A binder for this site on a type II toxin-antitoxin system RelE/ParE family toxin, from an unclassified Rickettsia, faced a mixed chemical problem. The largely helical surface set aliphatic and aromatic side chains among polar and acidic ones, so covering the nonpolar patches risked stripping water from groups that needed hydrogen-bond partners.

Target sequence: MVYKTKWEDKADADLSNISPDIALKIYNKVENYLTSMPQKLGKPLIGKYKGLYRYRYGDYRILYEIDLENNLLIINKIGHRSNIY

Starting minibinder, 66 residues: DRREARRRLEEFIREYDRLLREYRRADDGGRRAVEERARRAGFELNDDGNFRFSARRLLRYARALQ

Predicted structure:
Amino acid sequence: MVYKTKWEDKADADLSNISPDIALKIYNKVENYLTSMPQKLGKPLIGKYKGLYRYRYGDYRILYEIDLENNLLIINKIGHRSNIY
Amino acid sequence: DRREARRRLEEFIREYDRLLREYRRADDGGRRAVEERARRAGFELNDDGNFRFSARRLLRYARALQ
């Protein structure tokens, strides 16, 4: 089933600092693709980011968590691969 | 409707790109004028020399296309 999304304030701020064209592509990929199989499509993270997943989109990374009880995909952070972590 | 949302979204992206190009081409005196025009369009200059925009406004248009 498709997950509903919740975009954290940090993720919104991250999008606002990326060009609108790229921000839109990331938004659409999350809403139309990542929501279908977020556990399979992303990589679980360890260490500081334990409990989160990472999805790659070109040079960008989308960090998110999955709330299975509420069927929510929670988008925490978005950034270029060189400075996301 | 979806056609209007797409048109507004495309105009939003084009306006951003145009203003940023003008800003980067301008000399120091011209940059203030471009910055003021950008602010009227909803784009604030950030510390990195790019424009911030309202992500919620962009996403509202994008959601209309879902």

All structures, and all judgments of whether binding rose, fell or held, were computed rather than measured. Each candidate was built on, and compared with, the best design so far, called the reference.

## Candidate 1: N50I

N50I replaced an asparagine in the binder's second strand. The starting design had no reliable placement on the target, so the contacts of N50 were unknown. In the computational screen, N50I was predicted to strengthen binding, and this candidate became the reference. I50 only grazed target N17, too little to explain the gain; perhaps the β-branched isoleucine steadied the strand.

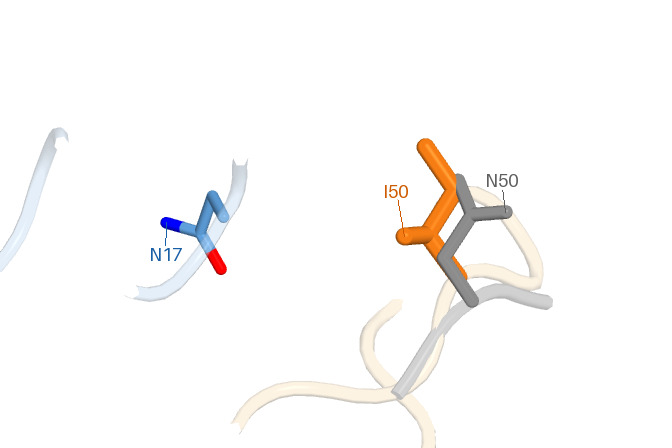
N50I beside target N17, with the old side chain in gray, the new one in orange and the target residue in blue. Here and below, any dashes link polar atoms that lie close in one sampled model; the text follows the consensus of the predictions, so the two can differ.

## Candidate 2: R8K+Y16W+D17N

All three edits lay in the binder's first helix, where Y16 rested on target S19 and P20, while R8 and D17 made no lasting contact. For this variant, predicted affinity declined sharply. No dependable complex emerged, so the contacts could not show which edit was responsible.

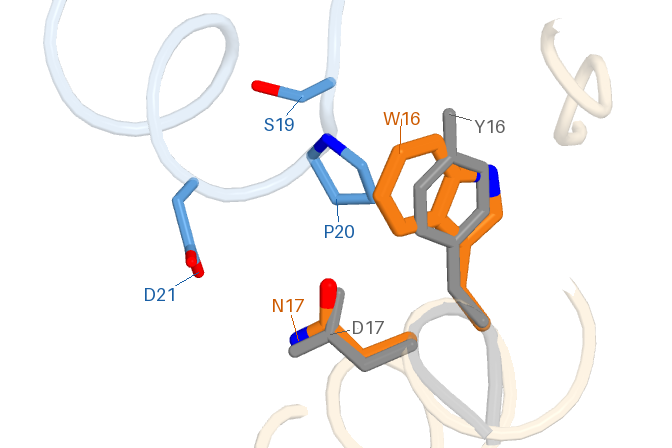
Y16W and D17N with target S19, P20 and D21.

## Candidate 3: Y16W

Y16W alone enlarged the binder ring lying against target S19 and P20. Its computed effect on binding, judged against the reference, was a large reduction. The binder could not be placed with confidence, suggesting that the bulkier indole was poorly accommodated in this particular sequence.

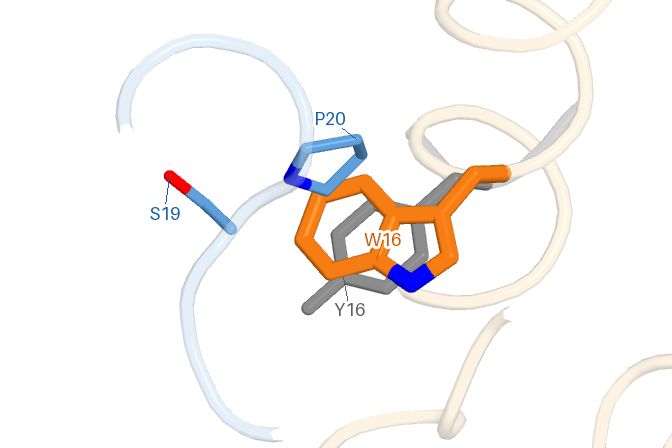
Y16W with target S19 and P20.

## Candidate 4: F12Y+A62E+R63F

Binder F12, in the first helix, lay against target P20. In the third helix, A62 touched target Y27 and R63 hydrogen-bonded to it. F12Y+A62E+R63F was expected to leave the binder holding the target far less tightly. No reliable binding mode remained. A carboxylate pressed against an aromatic ring, a lost hydrogen bond or a buried hydroxyl could each have contributed.

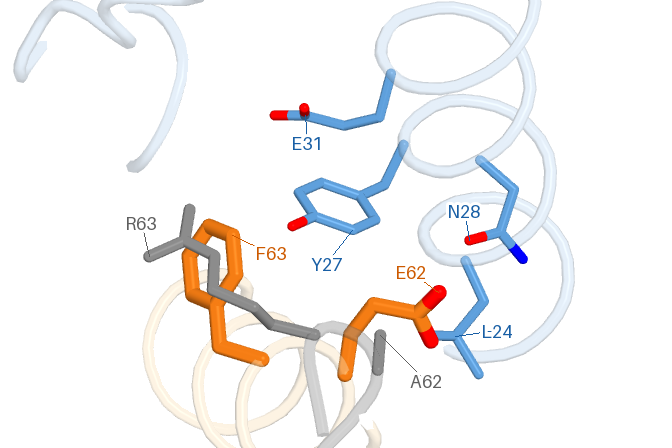
A62E and R63F laid onto the reference's pose, with target L24, Y27, N28 and E31.

## Candidate 5: Y16W+S54D+L59M

Binder Y16 sat on target S19 and P20, loop residue S54 had no regular partner, and L59 in the third helix met target Y27. The variant was predicted to bind far more strongly than the reference, and all three edits were carried forward.

W16 still covered target S19 and P20, D54 made no steady contact, and M59 reached target W7 as well as Y27. Binder I13 also gained contact with target P20, and binder F53 with target A23. Methionine's flexible chain and polarizable sulfur suit aromatic neighbors, and may have let the binder settle with room for the indole. No single edit could be credited, but an edit that was harmful alone had proved acceptable in company.

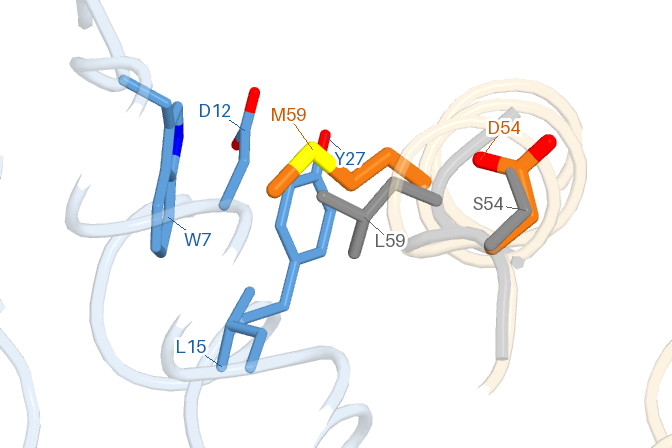
L59M and S54D with target W7, D12, L15 and Y27.

## Candidate 6: R40E

R40E reversed a charge in the binder's second helix, at a position with no lasting target contact. The screen predicted essentially unchanged binding, and the edit was not kept. E40 also stayed clear of the target, probably too distant for its charge to matter.

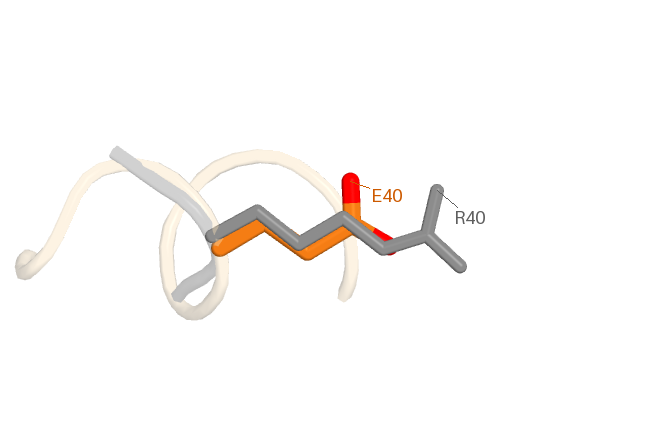
R40E, with no target residue near enough to draw.

## Candidate 7: F12L+A64E

F12L shrank the first-helix side chain that touched target P20, and A64E added charge at a third-helix position with no target partner. Modelled affinity improved, making this candidate the reference.

Neither new residue held a steady contact, but the packing nearby shifted: binder A55 traded target D12 for L15, and binder L58 traded target A23 for P20. The smaller L12 may have let L58 move onto the proline, or E64 may have favored the helix by pairing with nearby binder arginines. The two edits were not tested apart.

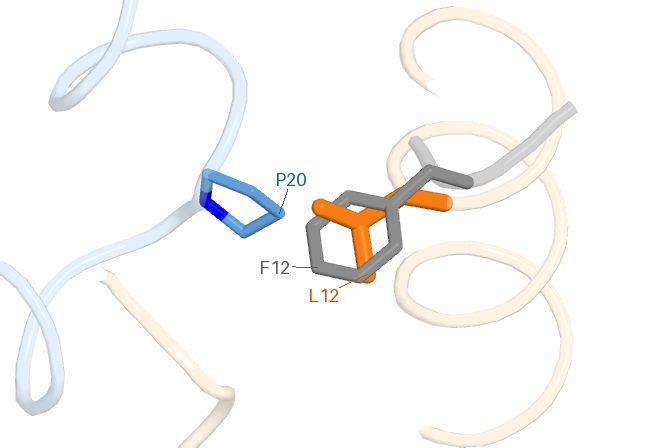
F12L with target P20.

## Candidate 8: D17N

D17N neutralized a first-helix aspartate that had no persistent contact with the target. Its predicted effect on binding was about neutral, and the reference stood. The new asparagine found no partner either. Binder Q66 gained hydrogen bonds to target N28 and N32, but such bonds at a chain end may do little more than replace bonds to water.

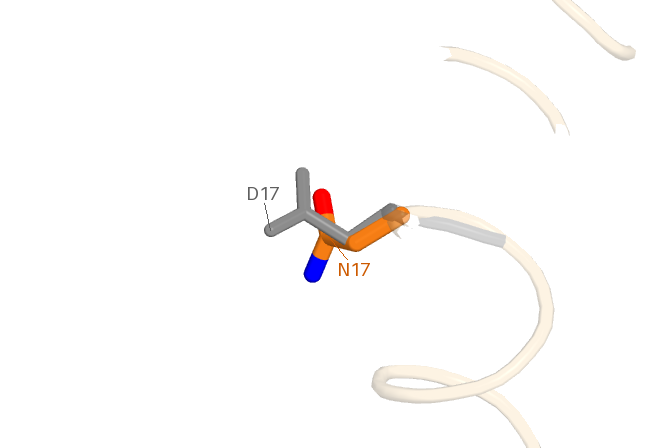
D17N, with no target residue close enough to show.

## Candidate 9: L9M+F53I+M59Y

Binder L9, in the first helix, touched target L24, and binder M59 spanned target W7 and Y27. Loop residue F53 nestled among target L15, S16, P20 and A23, its backbone hydrogen-bonded to S16. By prediction, L9M+F53I+M59Y left the binder attached much less tightly. It had no trustworthy placement. Isoleucine may have underfilled the phenylalanine's space, or tyrosine crowded the target's aromatic pair, though L9M could not be excluded.

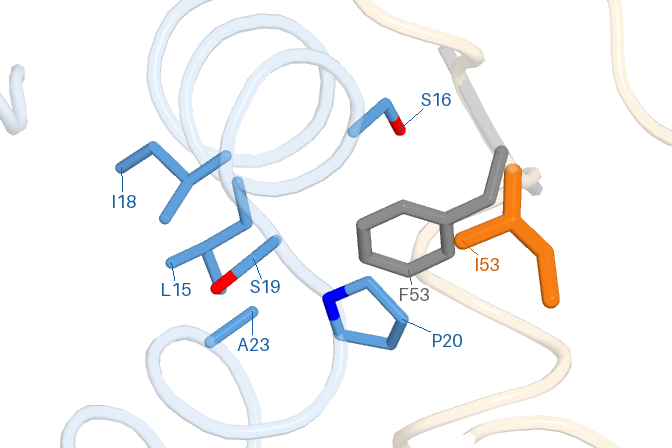
F53I with target L15, S16, I18, S19, P20 and A23.

## Candidate 10: I50E

I50E put a carboxylate at the strand position that brushed target N17. In the model, this variant bound far more weakly than the reference. E50 made no steady contact, and binder N46 lost its hydrogen bond to target N17. Since isoleucine outperformed both asparagine and glutamate, a hydrophobic, strand-favoring residue here probably helped to position its neighbors.

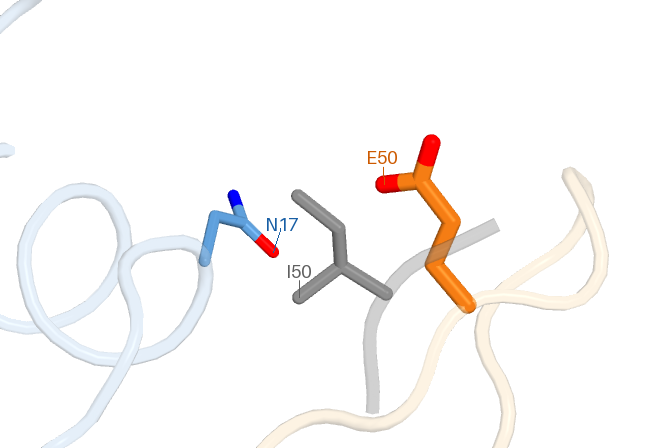
I50E with target N17.

## Candidate 11: R39A

R39A trimmed a second-helix arginine that did not engage the target. Binding was predicted to stay about the same, and the edit was not adopted. A39 made no contact either, consistent with this part of the helix lying outside the interface.

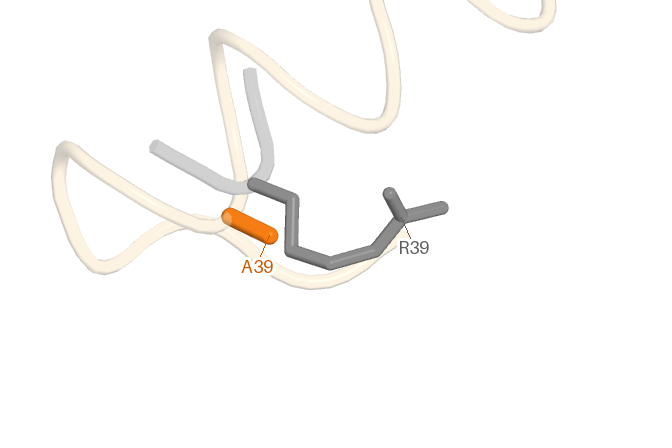
R39A, with no target residue within drawing distance.

## Candidate 12: W16T+D54T+A62M

In the reference, binder W16 covered target S19 and P20, D54 skimmed target S16, and A62 sat against target Y27. With W16T+D54T+A62M, computed affinity fell steeply. No convincing complex formed. Threonine may have been too small to replace the indole, and methionine too large for the alanine's space, but the edits' effects could not be separated.

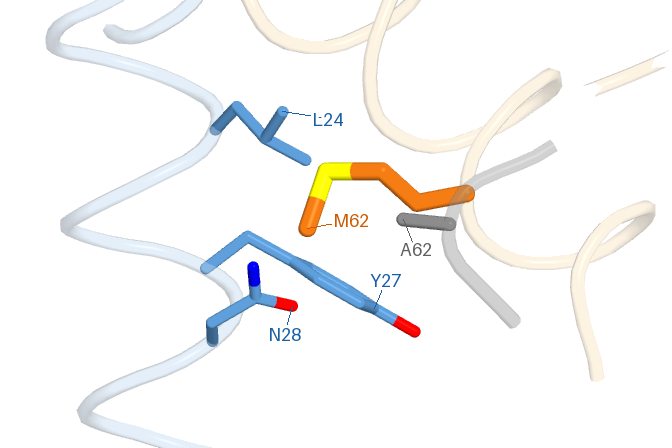
A62M laid onto the reference's pose, with target L24, Y27 and N28.

## Candidate 13: F53A+A55I

F53A removed the binder ring lodged among target L15, S16, P20 and A23. A55I enlarged a third-helix residue that touched target L15 and S16 and hydrogen-bonded to S16 through its backbone. The modelled effect was a large reduction in binding. The binder's position became uncertain, plausibly because one edit left a cavity while the other pushed the backbone away from the target.

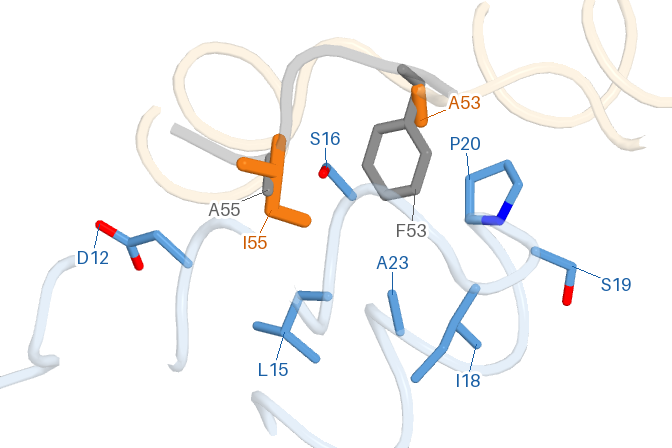
F53A and A55I with target D12, L15, S16, I18, S19, P20 and A23.

## Candidate 14: W16Q

W16Q exchanged the indole over target S19 and P20 for a flexible amide. This edit was expected to loosen binding greatly. With no secure placement, new contacts could not be read. Proline stacks well on aromatic faces, so losing the ring was a likely cause, although the earlier candidates showed that the choice of ring depended on context.

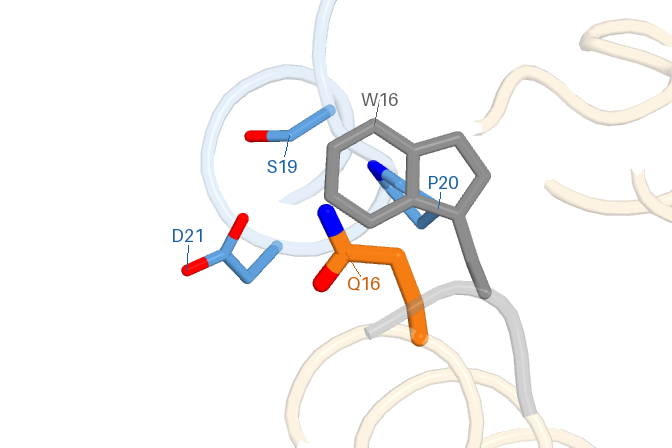
W16Q with target S19, P20 and D21.

## Candidate 15: F53V+M59A

Both edits shortened binder side chains: F53 lay among target L15, S16, P20 and A23, and M59 against target W7 and Y27. The variant was computed to bind much less strongly than the reference. It found no well-defined position, probably because nonpolar surface had been withdrawn from two patches at once.

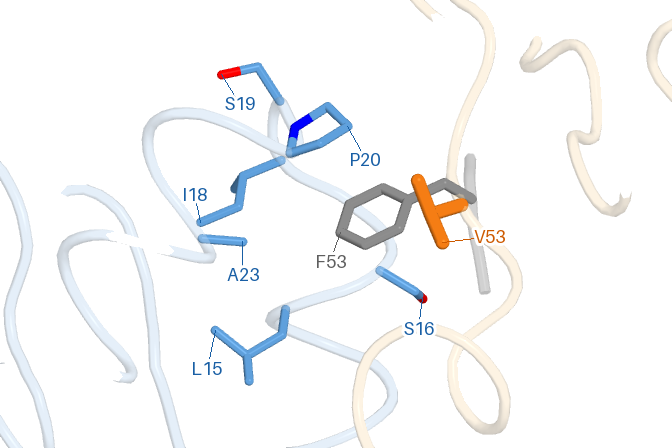
F53V with target L15, S16, I18, S19, P20 and A23.

## Candidate 16: R8K+R40E+F53V

Binder R8 and R40 had no stable target contacts, whereas F53 occupied the patch formed by target L15, S16, P20 and A23. In the screen, R8K+R40E+F53V was predicted to weaken binding severely.

K8 and E40 stayed off the target. V53 kept the backbone hydrogen bonds to target S16 but packed only against P20. Binder L58 lost target L24, while binder A55 picked up target D12. Although not isolated, F53V was the likeliest cause, suggesting that the backbone bonds could not make up for the missing ring.

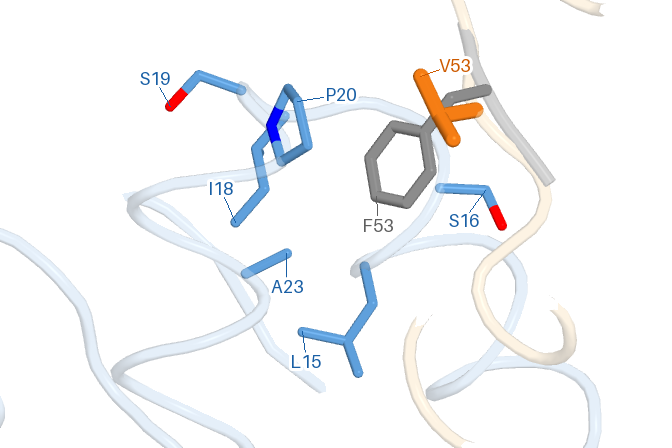
F53V shown beside target L15, S16, I18, S19, P20 and A23.

## Candidate 17: W16Y+R52E+F53M

Binder R52, in the second strand, leaned on target S16 and hydrogen-bonded to target N17, while binder W16 and F53 both met the surface around target P20. For W16Y+R52E+F53M, predicted affinity dropped a long way. The complex was too uncertain to assign a cause. Glutamate's side chain cannot donate hydrogen bonds as arginine's does, and methionine lacks a flat face, so either might have mattered, as might the smaller ring of Y16.

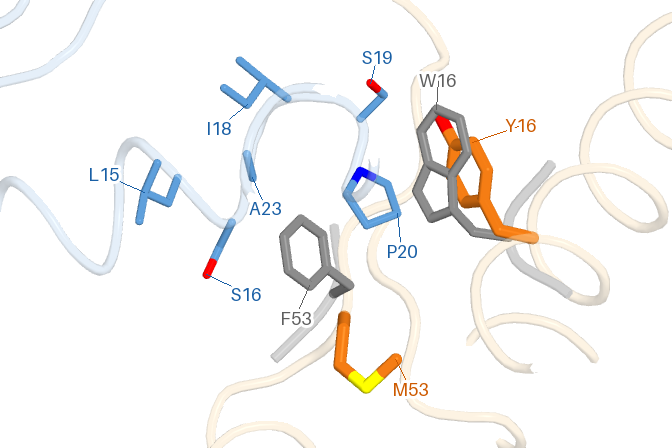
F53M and W16Y laid onto the reference's pose, with target L15, S16, I18, S19, P20 and A23.

## Candidate 18: D17H+M59L

Binder D17 had no steady partner, and M59 bridged target W7 and Y27. Judged against the reference, the predicted effect of D17H+M59L was a large loss of binding. Binder H17 and Q66 gained hydrogen bonds to target D21 and N28 respectively, while L59 touched target L15 and Y27 but no longer W7. Losing the tryptophan contact may have outweighed the polar gains, though a penalty from histidine remained possible.

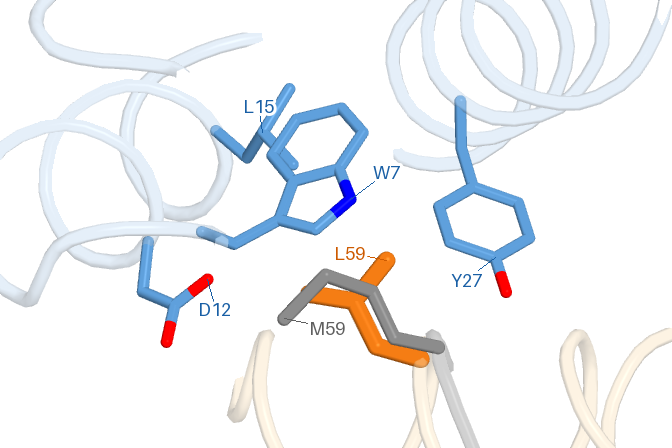
M59L with target W7, D12, L15 and Y27.

## What the predictions favored

The best design was candidate 7, carrying F12L+Y16W+N50I+S54D+L59M+A64E. It was predicted to bind far better than the start, through a confidently modelled interface.

Final sequence: DRREARRRLEELIREWDRLLREYRRADDGGRRAVEERARRAGFELNDDGIFRFDARRLMRYARELQ

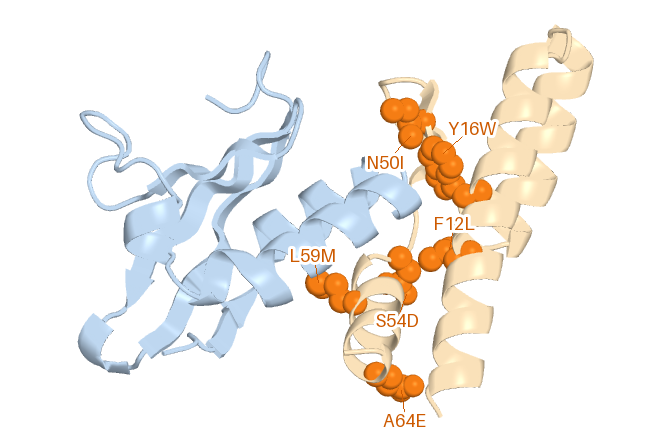
The final complex, with the target in pale blue, the binder in pale orange and side chains that differ from the start as orange spheres.

The predictions favored a nonpolar cluster around target P20: an aromatic ring at binder position 16, phenylalanine at 53 extending to target L15 and A23, and aliphatic I13 and L58 alongside. Binder L9 joined L58 on target L24. Methionine at binder position 59 reached both target W7 and Y27, with small alanines at 55 and 62 fitting close against the target. Most of these preferences were inferred from combined edits or contacts alone.

Polar contacts bordered this core. The backbones of binder F53 and A55 hydrogen-bonded to target S16, binder N46 and R52 bonded to target N17, and binder R56, never edited, formed salt bridges with target D9 and D12. Isoleucine was favored at binder position 50 despite hardly meeting the target, whereas positions 17, 39 and 40 tolerated the single edits tried.

The predictions argued against polar residues at binder position 50, losing the ring at 16 or 53, and combinations that replaced M59 or enlarged A55 or A62. Extra peripheral hydrogen bonds brought no evident benefit, and tryptophan at 16 was favored only when D54 and M59 accompanied it.